Side-chain replacements in a minibinder against Stage III sporulation protein D

The starting design was a 74-residue minibinder that lay against bacterial Stage III sporulation protein D with its first helix and the following loop. All structures and binding changes described here were computed, not measured.

Target sequence: MHDYIKERTIKIGKYIVETKKTVRVIAKEFGVSKSTVHKDLTERLPEINPDLANEVKEILDYHKSIRHLRGGEATKLKYKKDEILEGEPVQQS

Starting binder: NNQETREMAELIIALLEDLTLMTVDNILDAMGIDYEEGDDGTEGPNAPIKRAAKRLKRRLTARVKRFVRAAAAQ

Along binder helix 1, Leu11 rested on target His2, Tyr4 and Ile5, Asp18 hydrogen-bonded to target Ser33 and Thr36, and Leu21, Met22 and Asp25 covered target residues 32 to 35. In the binder loop, Asp34 and Glu36 formed salt bridges with target Arg24, while Glu37 met target Ser35 and His38. Each step modified the current lead, the best design up to that point.

1. Asp18Val made predicted affinity far lower. The aspartate had accepted hydrogen bonds from the target's Ser33 backbone and its Ser33 and Thr36 hydroxyls. Valine can make none of these, a likely cause of the loss, although the variant could not be placed reliably.

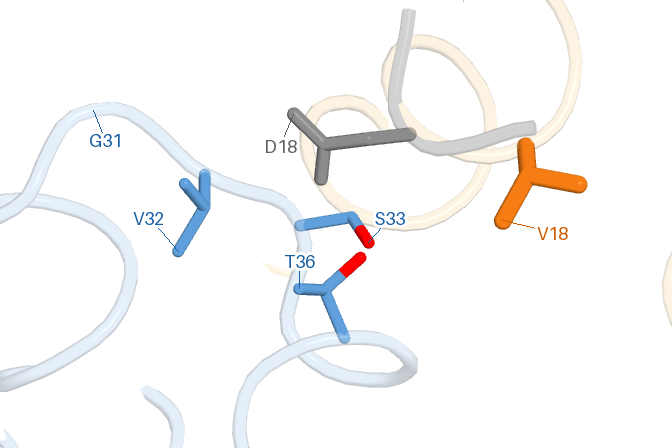
Asp18Val overlaid on the earlier pose near target Ser33 and Thr36, with the old side chain gray, the new one orange and target residues blue. The close-ups each come from a single predicted structure, whose polar contacts are dashed; some don't hold up in repeat predictions, and the text doesn't count them.

2. Glu37Trp left predicted affinity about the same and was not kept. The indole lay against target Val23, Leu60 and Lys64 and hydrogen-bonded to His38. However, the bond to target Ser35 disappeared, and the binder shifted, its Asp18 exchanging target Ser33 for Arg8 and Arg44. Gains and losses may have cancelled.

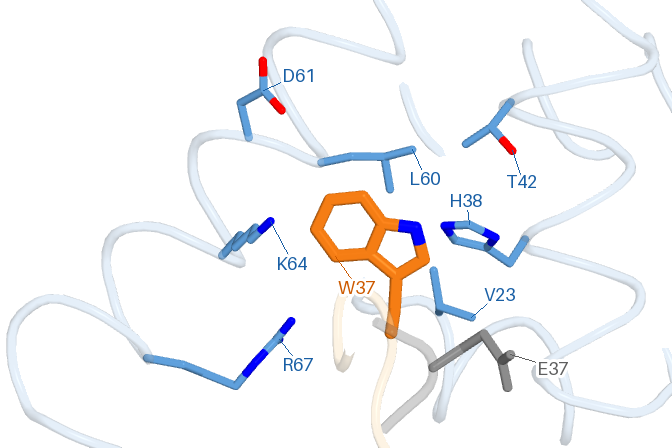
Glu37Trp among target Val23, His38, Leu60 and Lys64.

3. With Glu37Phe, the modelled interaction got stronger, and this variant became the current lead. The ring nestled against target Val23, Lys34, Ser35 and His38, suggesting that this patch accommodates a nonpolar group of suitable size. The pose again moved: binder Glu17 gained salt bridges to target Lys39 and Arg44, while binder Asp18 left Ser33 and paired with Arg8.

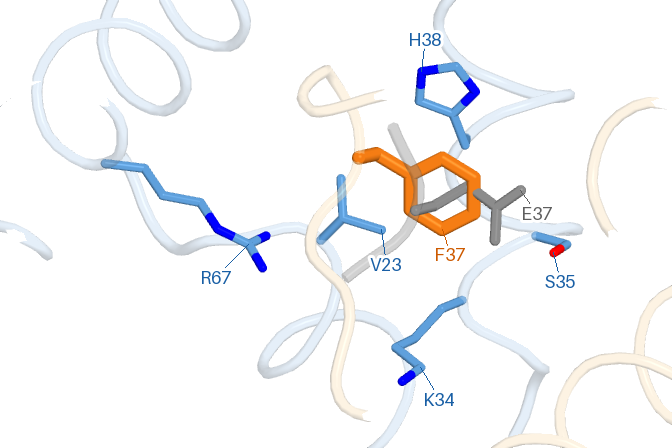
Glu37Phe beside target Val23, Lys34, Ser35 and His38.

4. Leu11Thr was expected to reduce affinity greatly. Leucine had covered target His2, Tyr4 and Ile5, and the shorter, more polar threonine probably could not. No dependable pose emerged.

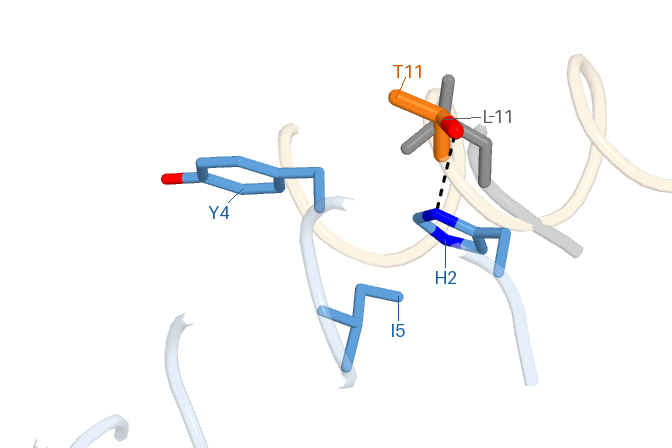
Leu11Thr facing target His2, Tyr4 and Ile5.

5. Leu15Phe was expected to give a weaker binder. This helix 1 leucine only grazed target Tyr4 and Ile5. An aromatic ring may have crowded that edge, but the variant's position was too uncertain to tell.

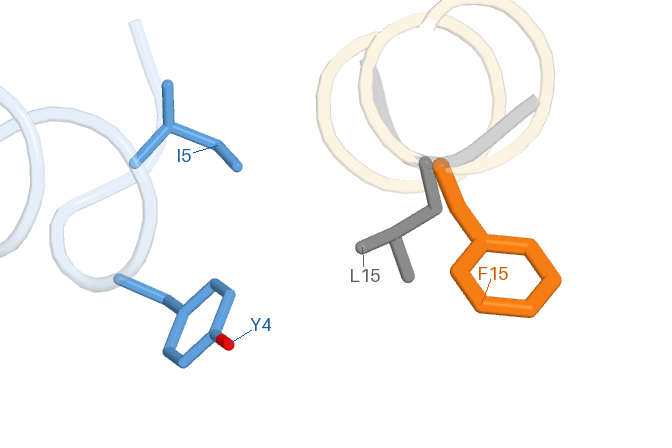
Leu15Phe superimposed on the earlier pose near target Tyr4 and Ile5.

6. Together, Glu7Gly, Leu21Val and Gly38Ile made the modelled interaction much weaker. Binder Leu21 had contacted target Ser35 and Lys39, whereas Glu7 and Gly38 only brushed target His2 and Lys64, respectively. Glycine and valine are poorer helix formers than the residues they replaced, but no trustworthy complex resulted, and no single replacement could be blamed.

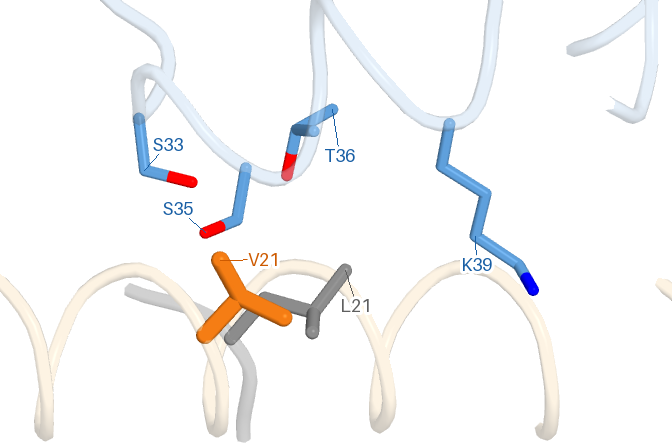
Leu21Val laid over the earlier pose beside target Ser35, Thr36 and Lys39.

7. Ala14Arg was expected to hurt badly. The small helix 1 alanine had fitted against target Ile5. Arginine would put bulk and positive charge near target Arg8 and Arg44, a plausible conflict, though its contacts remained unresolved.

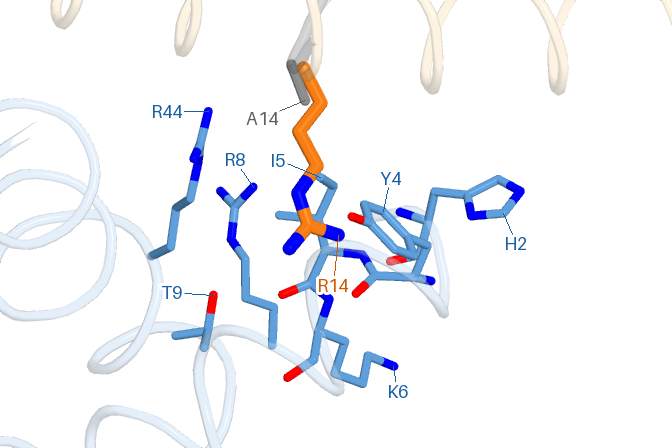
Ala14Arg on the earlier pose, near target Ile5, Arg8 and Arg44.

8. Predicted affinity was lower with Leu11Val, which yielded no reliable pose. Valine is nonpolar but resembles threonine in shape, so covering target His2, Tyr4 and Ile5 apparently required leucine's reach as well as its hydrophobicity.

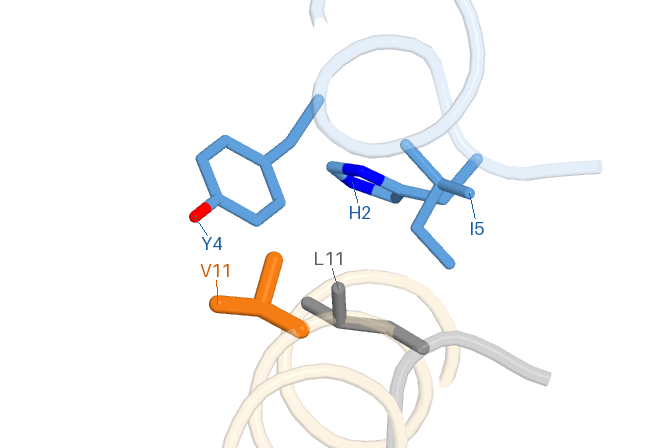
Leu11Val next to target His2, Tyr4 and Ile5.

9. The combination of Leu21Tyr, Asp25Glu and Phe37Pro was expected to enhance affinity, and all three were carried forward. Tyr21 lay on target Ser35 and Thr36, and Pro37 retained the phenylalanine's contacts except Val23. The longer Glu25 hydrogen-bonded to the backbone of target Lys34 as well as to Ser35. Binder Asp18 also left its salt bridges and returned to target Val32 and Ser33. Individual contributions could not be separated.

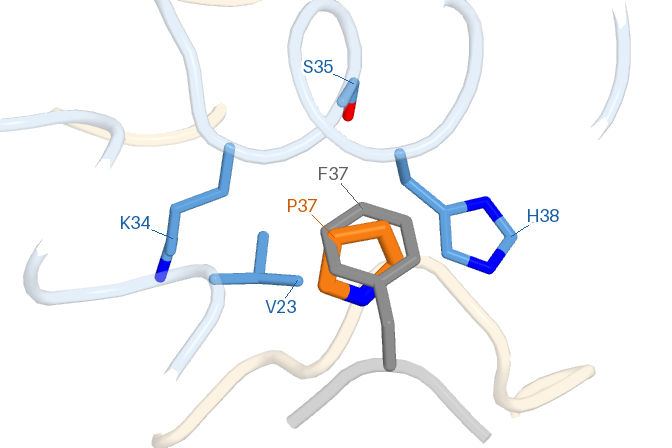
Phe37Pro with target Val23, Lys34, Ser35 and His38.

10. Asp39Val sharply weakened the modelled interaction and left the pose uncertain. This loop aspartate had no persistent target partner, so contacts did not explain the loss. A branched, nonpolar residue may have disturbed the loop's shape.

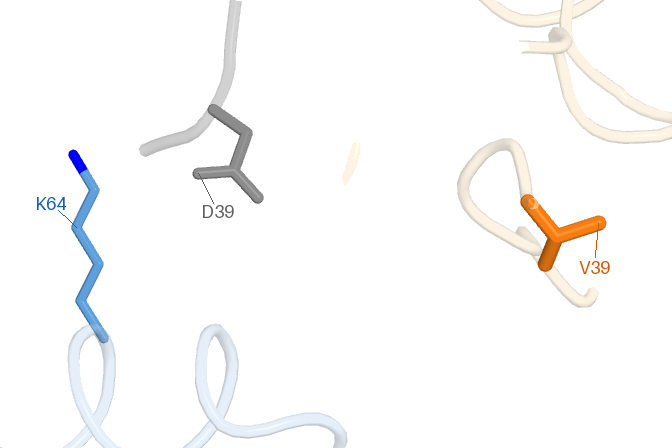
Asp39Val overlaid on the earlier pose, with target Lys64.

11. Asp18His was expected to produce a far weaker binder, and the variant could not be positioned with confidence. Although polar, histidine is bulkier and mostly neutral, and probably could not reproduce the carboxylate's hydrogen bonds to target Ser33 and Thr36.

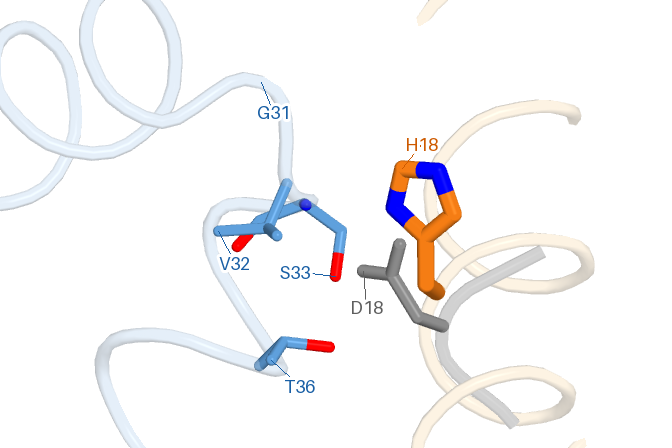
Asp18His placed on the earlier pose beside target Val32, Ser33 and Thr36.

12. After Glu25Tyr, predicted affinity was much lower. The glutamate had bonded to the backbone of target Lys34 and Ser35 at the start of a helix, where exposed amide groups favor a negative charge. Tyrosine presumably forfeited this capping, though its own contacts were undetermined.

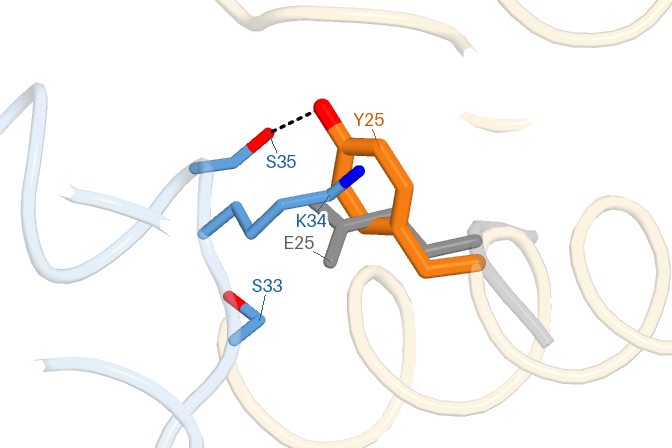
Glu25Tyr near target Ser33, Lys34 and Ser35.

13. Thr20Val was expected to help and joined the current lead. Neither residue made lasting contact with the target, and binder Glu7 lost its contact with target Met1, so the interface offered no explanation. Valine may have packed better within the binder.

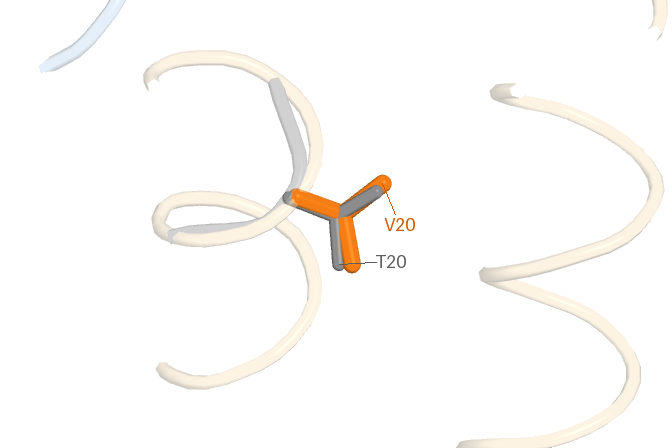
Thr20Val in binder helix 1, with no target residue close enough to draw.

14. Leu11Thr, repeated on the current lead, again made predicted affinity far lower. Here the threonine only skimmed target His2 and no longer reached Tyr4 or Ile5, supporting the earlier inference. A new contact between binder Leu15 and target Tyr4 evidently did not compensate.

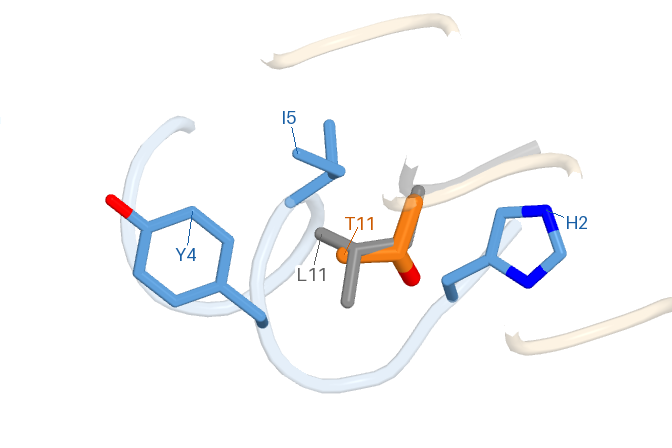
Leu11Thr opposite target His2, Tyr4 and Ile5.

15. The modelled interaction was essentially unchanged by Asp39Glu, which was not retained. Neither acid held a steady target contact. Compared with valine in step 10, this suggested that charge or polarity mattered more here than length.

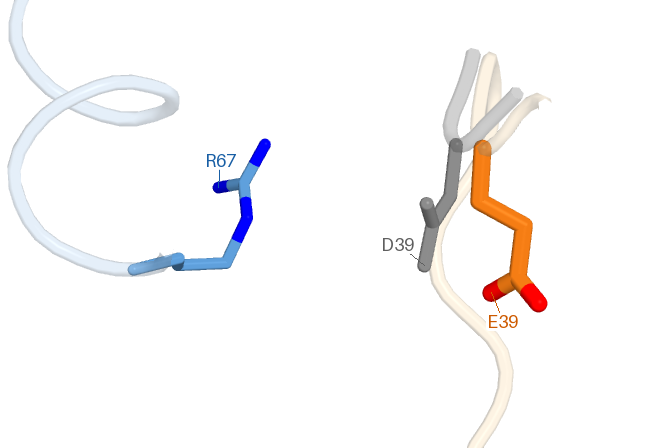
Asp39Glu shown with target Arg67.

16. Lys57Met gave higher predicted affinity and was incorporated into the current lead. The helix 2 lysine had hydrogen-bonded to target Ser35, which methionine scarcely reached. Losing a bond would not explain a gain, but removing a positive charge near a lysine-rich target surface might.

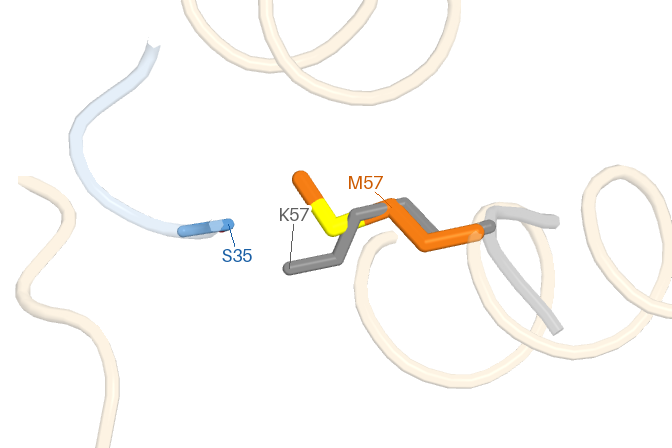
Lys57Met near target Ser35.

17. Leu15Val, Glu25Ile and Tyr35Phe were jointly expected to reduce affinity severely, and no credible pose was obtained. Isoleucine could not supply glutamate's hydrogen bonds to target Lys34 and Ser35, making it a reasonable suspect. Binder Leu15 had lightly touched target Tyr4, and Tyr35 had used its backbone to bond to target Arg24 and Lys34, but effects from those replacements could not be excluded.

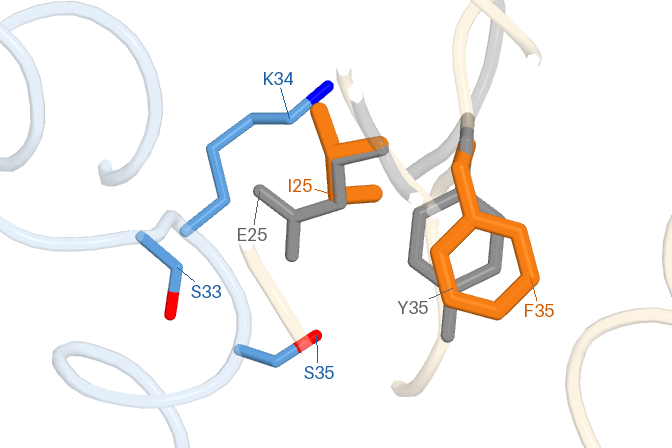
Glu25Ile and Tyr35Phe superimposed on the earlier pose near target Ser33, Lys34 and Ser35.

The best design overall was that of step 16, which differed from the start by Thr20Val, Leu21Tyr, Asp25Glu, Glu37Pro and Lys57Met. Its predicted affinity was far higher than the starting design's, and its interface was modelled with confidence.

Final binder: NNQETREMAELIIALLEDLVYMTVENILDAMGIDYEPGDDGTEGPNAPIKRAAKRLMRRLTARVKRFVRAAAAQ

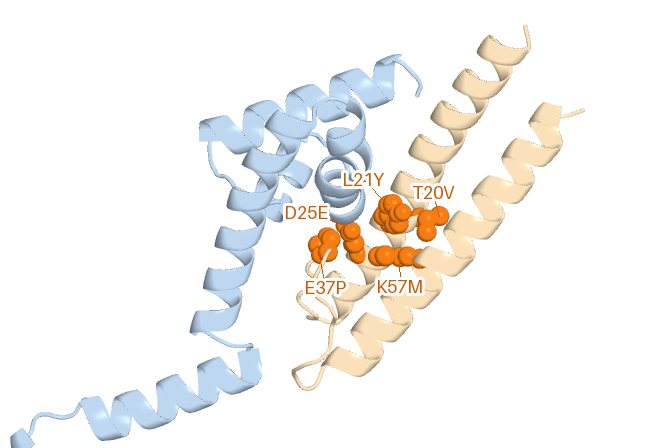
The final complex, with the target pale blue, the binder pale orange and side chains that differ from the start as orange spheres.

The predictions favor a binder whose first helix joins a nonpolar patch to acidic hydrogen-bond acceptors. Leucine at binder position 11 covers target His2, Tyr4 and Ile5, with a small residue at 14 beside it. Aspartate at 18 engages target Ser33 and Thr36, and glutamate at 25 caps target Lys34 and Ser35. Further acids pair with the target's basic residues: Glu17 with Lys39 and Arg44, and Asp34 and Glu36 with Arg24. Binder position 37 suits a nonpolar ring against target His38, either phenylalanine or, together with Tyr21 and Glu25, proline. Valine at 20 and methionine at 57 are favored for less certain reasons. The predictions argue against short branched residues at 11, added bulk at 14 or 15, and giving up the carboxylates at 18, 25 or 39.